# Fitting a helical minibinder to a gene transfer agent protein

The binder covers a largely hydrophobic surface of its target, a gene transfer agent family protein from Hyphomicrobiales. Several target helices supply leucine, valine, methionine and phenylalanine side chains, with charged residues at the rim and both chain ends nearby. The 80-residue binder meets this surface mainly with helices 1 and 3.

Target: MANRYRGEASLETPDGALTLRLSLDALARLETAFNVETLGALTETLVGGDLTAHQLQTVLLEALVAGGDVDRPKAEARLRQIGTPLTLRQAYVDLMRATFAP

Starting binder: MSYEDFREWVRFFILFLKFTFRGLRKKFPDSEEVERDYRIFKKIESYFENNPNLSEEELDELFKMQSKLFEKAMRFLEEN

Structure prediction before any mutation:
């Protein structure tokens, strides 16, 4: 029952679709990356402001790693290949919808 | 996902909605729809905070209620 909530979105690339997933481990890594100390402070950052392109890239990187299709170096390479501000923003919105309204 | 992980996930969702409604109420202070949904959110938040030993089934019900509020908030933003 409870273990069925996976919250997976898809990032389309020229080489195929990659899984985006927001796991608790990804949230912990984002706390470190955004230099915040609490889940509340991280969540306020994710919701309360316009994320920069770099911040969007960081969120999507940790979500790709948690998705499990690619390791971190490959995830970084894929984001560099396809990452425009519009594409990153859409992937972020898709991830949030999948996370909260699966 | 373990029970403890699922409980933390529900807590994350509550935080996400908390800040979402803070923004909505600031941006649309006269919206009756936003205020009604905020009241529902506050009931969910209070129930979670006052009941530390919720069952998996009860946590699942809270998650579903939160998802409905999230979808309503997204539709509201799309329409306004």
């Amino acid at each position: 029952m409870a273990n069925r909530y996976r919250g997976e979105a898809s990032l389309e690339t020229p080489d195929g679709a990659l899984t985006l997933r927001l796991s608790l481990d990804a949230l912990a890594r984002l706390e470190t990356a955004f230099n915040v100390e609490t889940l509340g402070a991280l969540t306020e950052t994710l919701v309360g402001g316009d994320l920069t392109a770099h911040q969007l890239q960081t969120v999507l990187l940790e979500a790709l790693v948690a998705g499990g299709d690619v390791d971190r170096p490959k995830a970084e390479a894929r984001l560099r290949q396809i990452g425009t501000p519009l594409t990153l923003r859409q992937a972020y919105v898709d991830l949030m919808r999948a996370t909260f309204a699966p | 996902m373990s029970y403890e992980d699922f409980r933390e996930w529900v807590r994350f969702f509550i935080l996400f909605l908390k800040f979402t409604f803070r923004g909505l109420r600031k941006k649309f202070p006269d919206s009756e729809e936003v205020e009604r949904d905020y009241r529902i959110f506050k009931k969910i938040e209070s129930y979670f905070e006052n009941n530390p030993n919720l069952s998996e089934e009860e946590l699942d019900e809270l998650f579903k209620m939160q998802s409905k509020l999230f979808e309503k908030a997204m539709r509201f933003l799309e329409e306004n």

Every structure and binding outcome here is computed, not measured. Each mutant is compared with the parent sequence, the best design up to that point, and all swaps are in the binder.

## Helix 1 and the hydrophobic face

Problem: Do Phe12 to Met, Phe13 to Asn, Arg22 to Tyr and Ser67 to Ala together compromise binding?

Solution: Yes, predicted binding is far weaker, and the mutant has no reliable pose. In the parent sequence, both phenylalanines touch target Phe100, Ser67 hydrogen bonds to that residue's backbone, and Arg22 forms a salt bridge with target Glu44. With everything changed at once, no single swap can be blamed.

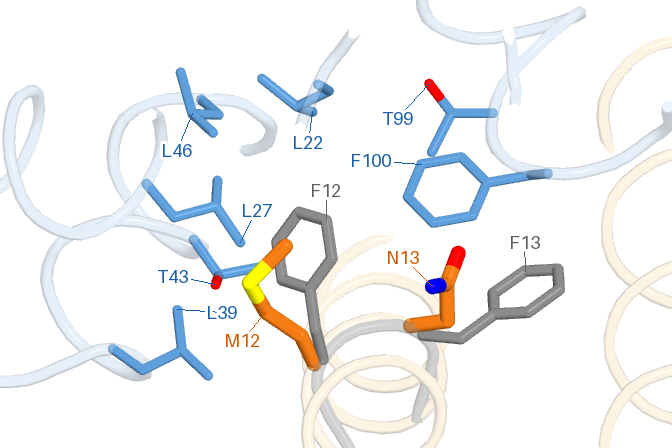
Phe12 to Met and Phe13 to Asn, overlaid on the parent pose near target Leu27, Leu39 and Phe100, with old side chains gray, new ones orange and target residues blue. Each close-up shows one of several predicted models, with close polar atoms joined by dashes; the discussion ignores those that don't recur across predictions.

Problem: Would the Leu15 to Met mutant bind better or worse?

Solution: Far worse, by prediction. Leu15 rests against target Leu39, Gly40 and Thr43, whereas methionine finds no lasting contact, and nearby binder Phe12 loses target Leu22 and Thr43. Glycine has no side chain, so this spot may suit leucine's compact, branched shape.

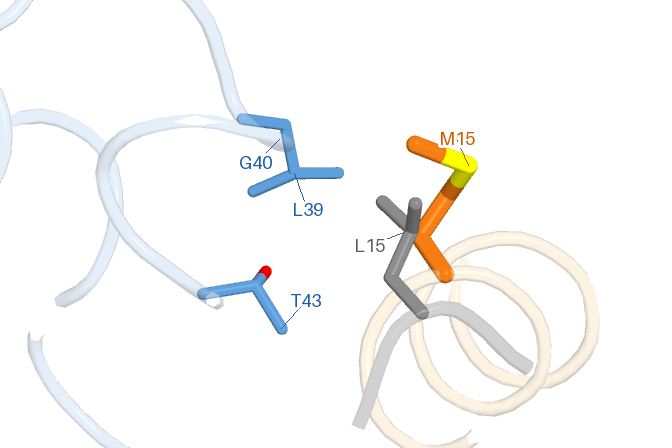
Leu15 to Met beside target Leu39, Gly40 and Thr43.

Problem: If Leu15 to Tyr went in, would the complex be more or less stable?

Solution: Much less stable in the prediction, with no dependable pose to inspect. Neither a flexible chain nor a large ring replaces leucine, which suggests that shape matters here as well as hydrophobicity.

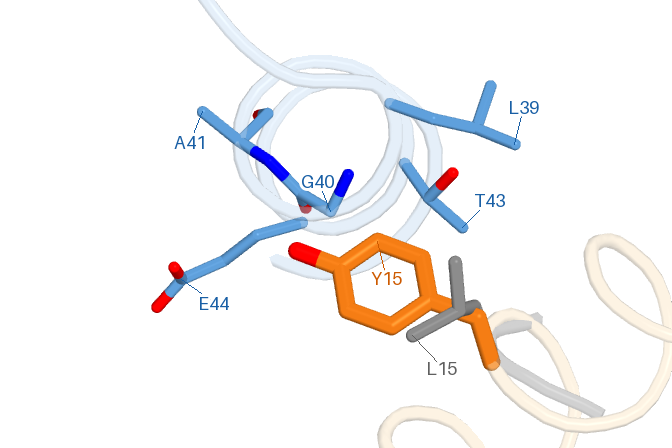
Leu15 to Tyr, overlaid on the parent pose near target Leu39, Gly40 and Thr43.

## Helix 3 and the target's chain ends

Problem: Is binding compromised by Arg22 to Trp, Phe63 to Val, Lys64 to His and Glu71 to Gln?

Solution: Yes, it is predicted to fall sharply, and the binder cannot be placed with confidence. Originally Phe63 lies against target Tyr5 and Pro102, Lys64 grazes target Tyr5, and Glu71 touches target Ala101. Shrinking the ring or losing Arg22's salt bridge could each contribute.

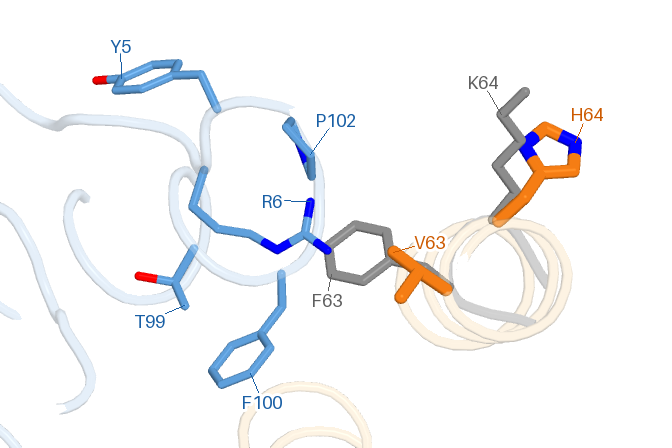
Phe63 to Val and Lys64 to His near target Tyr5, Phe100 and Pro102.

Problem: Would Phe63 to Trp bind better or worse than the parent sequence?

Solution: Far better, according to the prediction. The side chain trades target Tyr5 and Pro102 for target Phe100, and binder Arg22 now also packs against target Glu44. The larger indole ring probably reaches the central hydrophobic patch more easily. This mutant becomes the parent sequence.

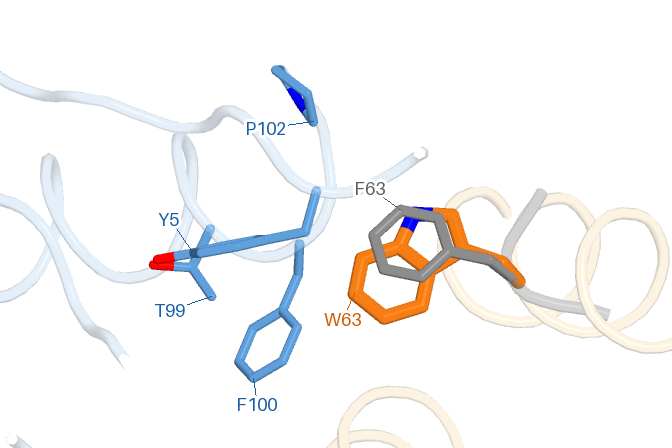
Phe63 to Trp among target Tyr5, Phe100 and Pro102.

Problem: With Phe13 to Tyr, Glu56 to Arg, Met74 to Lys and Glu78 to Pro, is the complex more or less stable?

Solution: Its predicted stability is much lower. Tyr13 adds a hydrogen bond to target Phe100's backbone, but Arg56 loses the contact with target Met1. Target Arg97 also loses its salt bridge to Glu78 and faces a positive Lys74 where methionine had packed. That repulsion, or a helix-disrupting proline, could be costly.

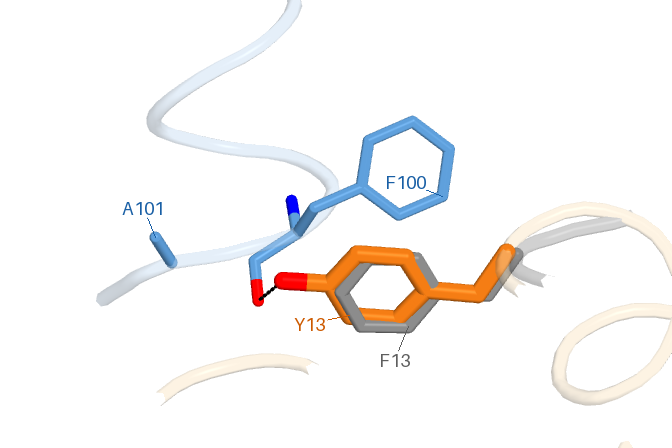
Phe13 to Tyr beside target Phe100 and Ala101.

Problem: Do Glu8 to Lys, Trp9 to Lys, Arg22 to Lys and Glu71 to His compromise binding?

Solution: Yes, modelled binding is weaker. Lys8 still touches target Leu24, Lys22 keeps the salt bridge to target Glu44, and His71 only brushes the target's tail. Trp9 had spanned target Tyr5, Leu22, Ser23, Leu24 and Thr99; lysine keeps just Leu24 and a hydrogen bond to Leu22's backbone. The missing ring is a plausible cause, though it is not tested alone.

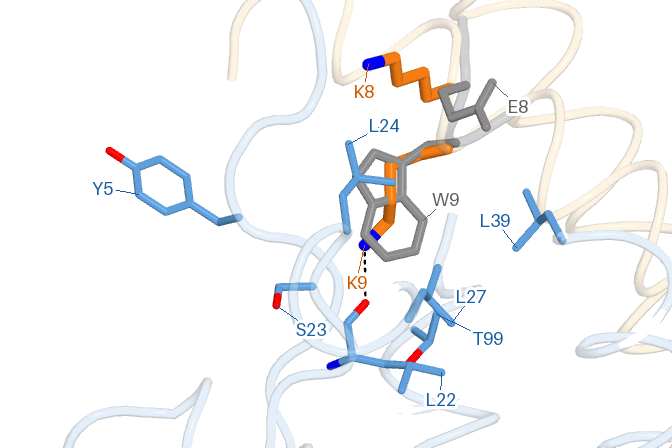
Trp9 to Lys and Glu8 to Lys near target Leu22, Leu24 and Thr99.

Problem: Would the Glu71 to Tyr mutant bind better or worse?

Solution: Better, in the prediction. Glutamate packs only against target Ala101. Tyrosine keeps that contact, lies against target Arg97 and hydrogen bonds to its backbone, so both ring and hydroxyl appear useful. The swap joins Trp63 in the parent sequence.

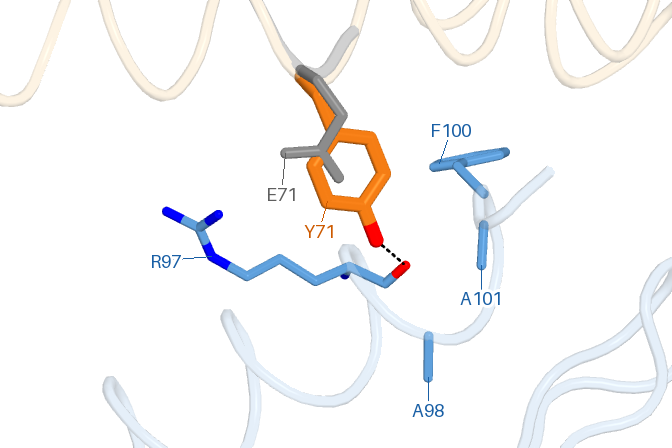
Glu71 to Tyr beside target Arg97 and Ala101.

## The aromatic core and its rim

Problem: If Asp5 to His, Phe12 to Leu, Glu56 to Asp and Phe70 to Leu went in, would the complex be more or less stable?

Solution: Far less stable by computation, with no trustworthy pose. In the parent sequence, Asp5 touches target Leu24 and Glu56 has no regular partner. Phe12 contacts target Leu27, Leu39, Thr43, Leu46 and Phe100, while Phe70 covers target Met96, Arg97 and Phe100. Smaller leucines may leave these sites underfilled.

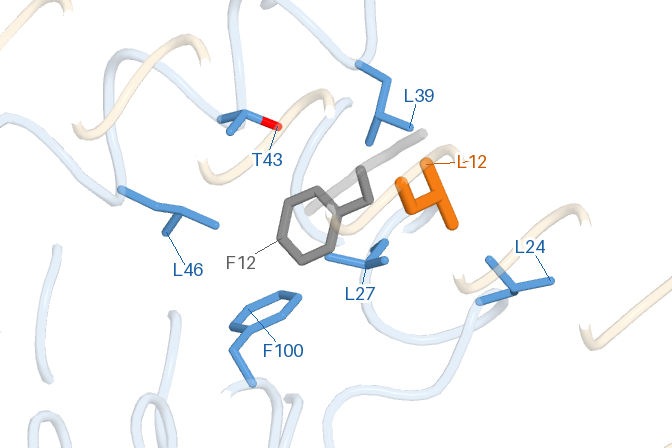
Phe12 to Leu among target Leu27, Leu39, Leu46 and Phe100.

Problem: Does Phe13 to Tyr, on its own, compromise binding?

Solution: Yes, predicted binding drops. Tyrosine still packs on target Phe100 and adds a hydrogen bond to its backbone, but binder Met1 and Trp9 lose target Arg6, and Trp9 also loses target Thr99. Accommodating the hydroxyl may cost more than the bond repays.

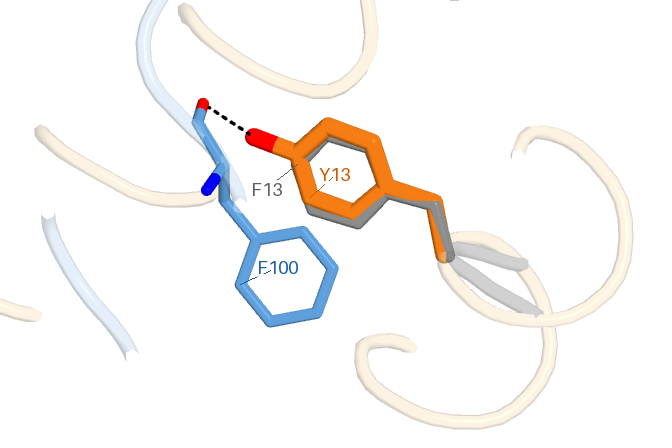
Phe13 to Tyr against target Phe100.

Problem: Would Arg22 to Phe bind better or worse?

Solution: Much worse, as modelled. Arginine both packs against target Glu44 and pairs with its charge, while phenylalanine holds no contact. Binder Trp63 and Ser67 also slip off target Pro102. The salt bridge seems to help anchor this edge.

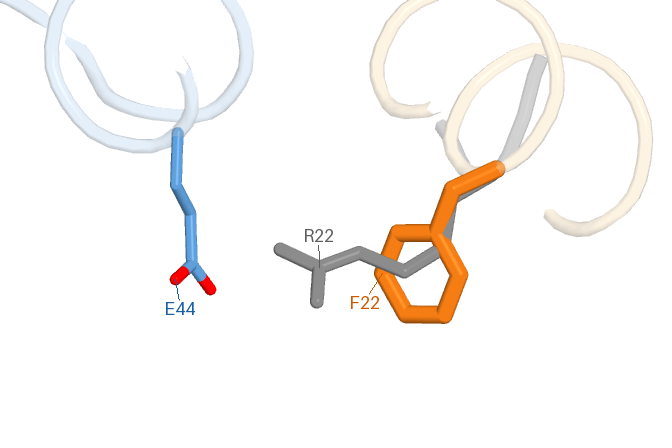
Arg22 to Phe beside target Glu44.

Problem: Would Thr20 to Val, Phe28 to Tyr, Trp63 to Tyr and Met74 to Phe leave the complex more or less stable?

Solution: The prediction is much less stable, and the pose is uncertain. Thr20 and Met74 only skim the target, and Phe28 has no consistent contact. Trp63, which by now touches target Phe100 and Pro102 and hydrogen bonds to target Ala101's backbone, is the likeliest loss, though the others could affect the binder's fold.

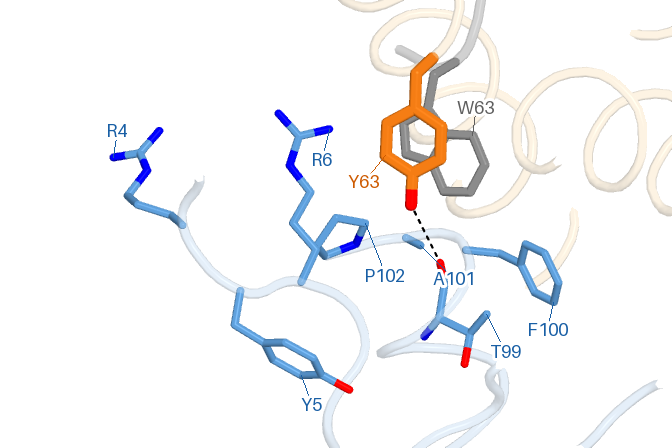
Trp63 to Tyr near target Phe100, Ala101 and Pro102.

Problem: Does Phe13 to Ser compromise binding?

Solution: Yes, severely in the prediction, and no convincing pose emerges. A small polar side chain presumably cannot replace phenylalanine's hydrophobic cover over target Phe100.

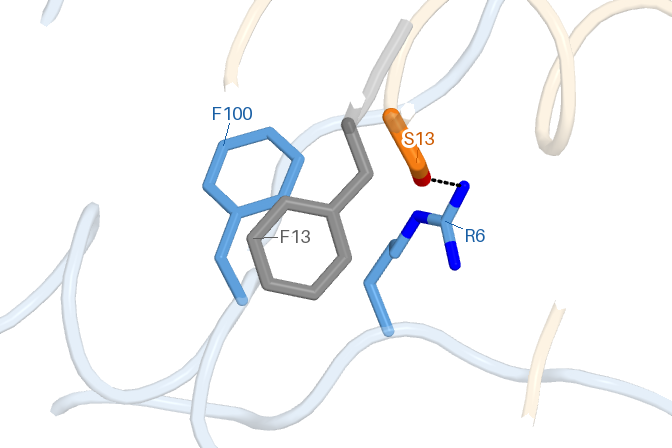
Phe13 to Ser near target Arg6 and Phe100.

Problem: Would a mutant with Phe6 to Ala, Phe19 to Ile, Asp60 to Met and Tyr71 to Ser bind better or worse?

Solution: It is predicted to bind far worse. Position 6 has no stable contact either way, and Ile19 keeps phenylalanine's partners, target Thr43, Glu44 and Val47. Met60, however, gives up a salt bridge with target Arg4, and Ser71 loses hold of target Arg97. Several losses may add up.

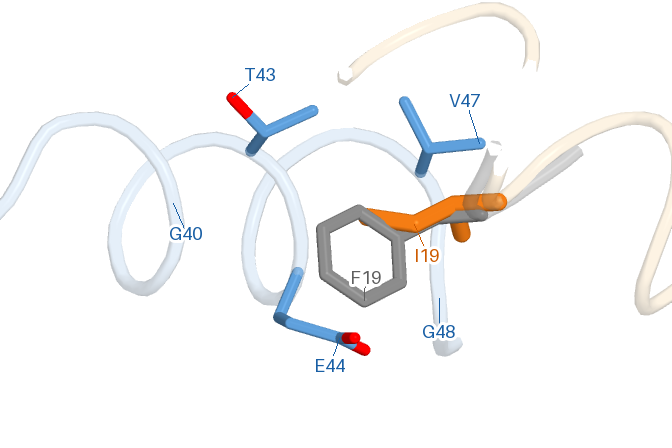
Phe19 to Ile against target Thr43, Glu44 and Val47.

## The central patch and its flanks

Problem: If Glu8 to Lys, Phe13 to Leu, Phe16 to Trp and Leu62 to Ile went in, would the complex be more or less stable?

Solution: More stable, by prediction. Lys8 and Leu13 keep their contacts with target Leu24 and Phe100, respectively, and position 62 stays off the interface. Trp16 retains target Thr43, Val47, Met96 and Phe100 and adds target Leu46, while binder Phe12 shifts from Leu46 to Met96. Fuller packing is a reasonable explanation, but no swap is isolated. All four enter the parent sequence.

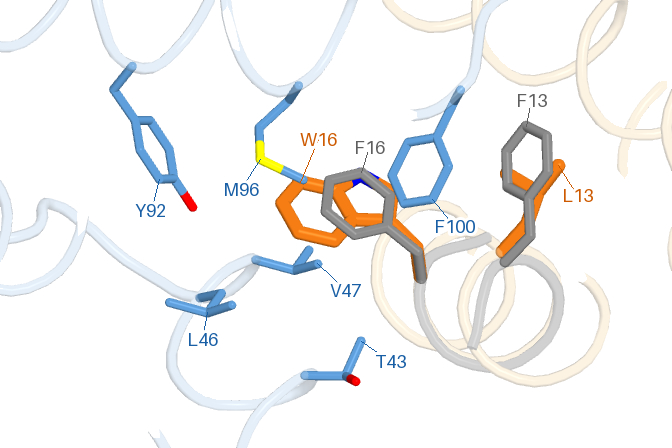
Phe16 to Trp and Phe13 to Leu near target Leu46, Val47, Met96 and Phe100.

Problem: Does Tyr71 to Glu compromise binding?

Solution: No, predicted binding is about the same. Glutamate replaces tyrosine's packing and backbone hydrogen bond with a salt bridge to target Arg97, which it did not make earlier. That may explain why tyrosine's advantage disappears in this background. The parent sequence keeps Tyr71.

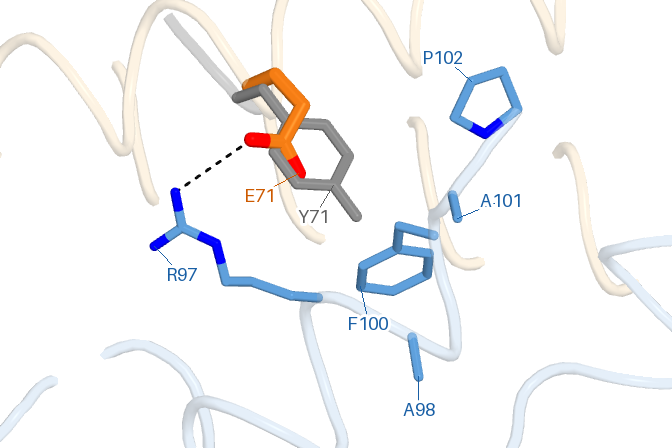
Tyr71 to Glu beside target Arg97 and Ala101.

Problem: Would Trp16 to Tyr, Phe19 to Asn, Phe70 to Asn and Tyr71 to Glu bind better or worse?

Solution: Far worse, as computed. Glu71 again pairs with target Arg97 and is tolerated alone, which points to the other swaps. Tyr16 loses target Thr43, Asn19 trades packing on that threonine for a hydrogen bond, and Asn70 leaves target Met96 and Arg97, scarcely reaching Phe100. Smaller, more polar groups probably cover this surface poorly.

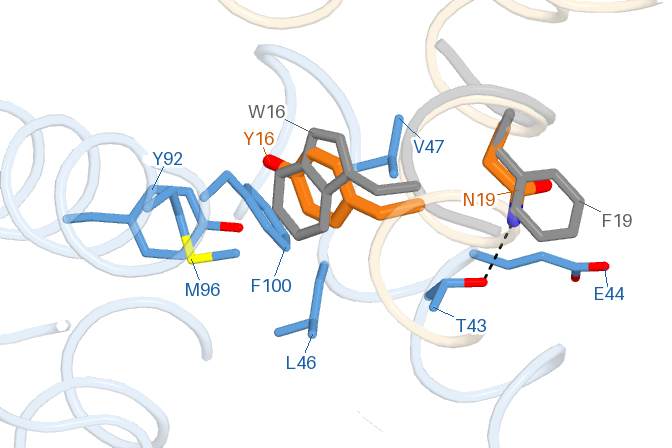
Trp16 to Tyr and Phe19 to Asn near target Thr43, Glu44, Val47 and Met96.

Problem: With Phe6 to Leu, is the complex more or less stable?

Solution: About equally stable in the prediction. Binder Phe6 only grazes target Arg6 and leucine makes no persistent contact, so there seems little to lose. The parent sequence stays.

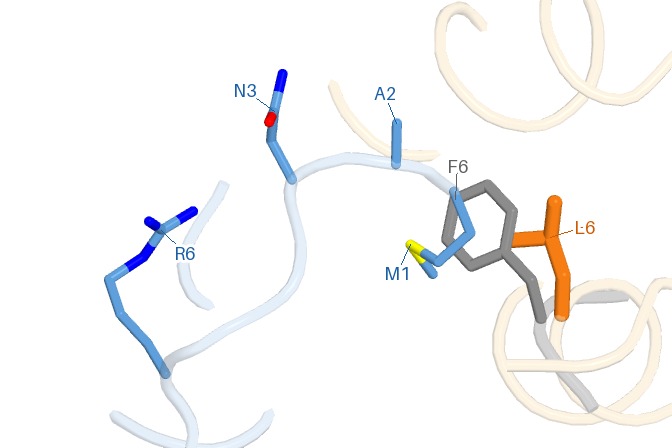
Phe6 to Leu near target Ala2, Asn3 and Arg6.

## What this surface wants

The best design carries Glu8 to Lys, Phe13 to Leu, Phe16 to Trp, Leu62 to Ile, Phe63 to Trp and Glu71 to Tyr. It has a confidently modelled interface and is predicted to bind far better than the starting binder.

Final binder: MSYEDFRKWVRFLILWLKFTFRGLRKKFPDSEEVERDYRIFKKIESYFENNPNLSEEELDEIWKMQSKLFYKAMRFLEEN

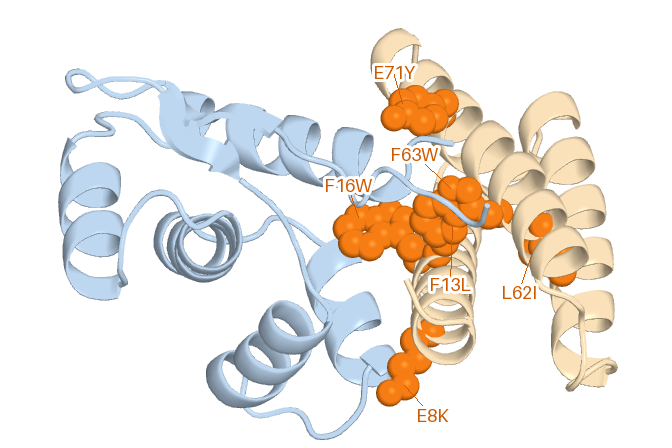
The final complex, with the target pale blue, the binder pale orange and side chains that differ from the start as orange spheres.

The predictions favor a hydrophobic enclosure of target Phe100, built from binder Phe12, Leu13, Trp16, Trp63 and Phe70. Tryptophan at position 63 is the clearest single gain, while position 13 accepts phenylalanine or, in the final combination, leucine. Along helix 1, Trp9 covers the patch around target Leu24, Leu15 fits against target Gly40, and Phe19 covers target Val47. The evidence for the rings at 9, 12, 16, 19 and 70 comes only from contacts and combined swaps.

At the rim, the predictions favor complementary partners: Arg22 for target Glu44, and Glu78 plus tyrosine or glutamate at 71 for target Arg97. They argue against polar side chains at 13, methionine or tyrosine at 15, an aromatic ring at 22 and, more tentatively, positive charge beside target Arg97 or smaller side chains in place of the core rings, position 13 aside.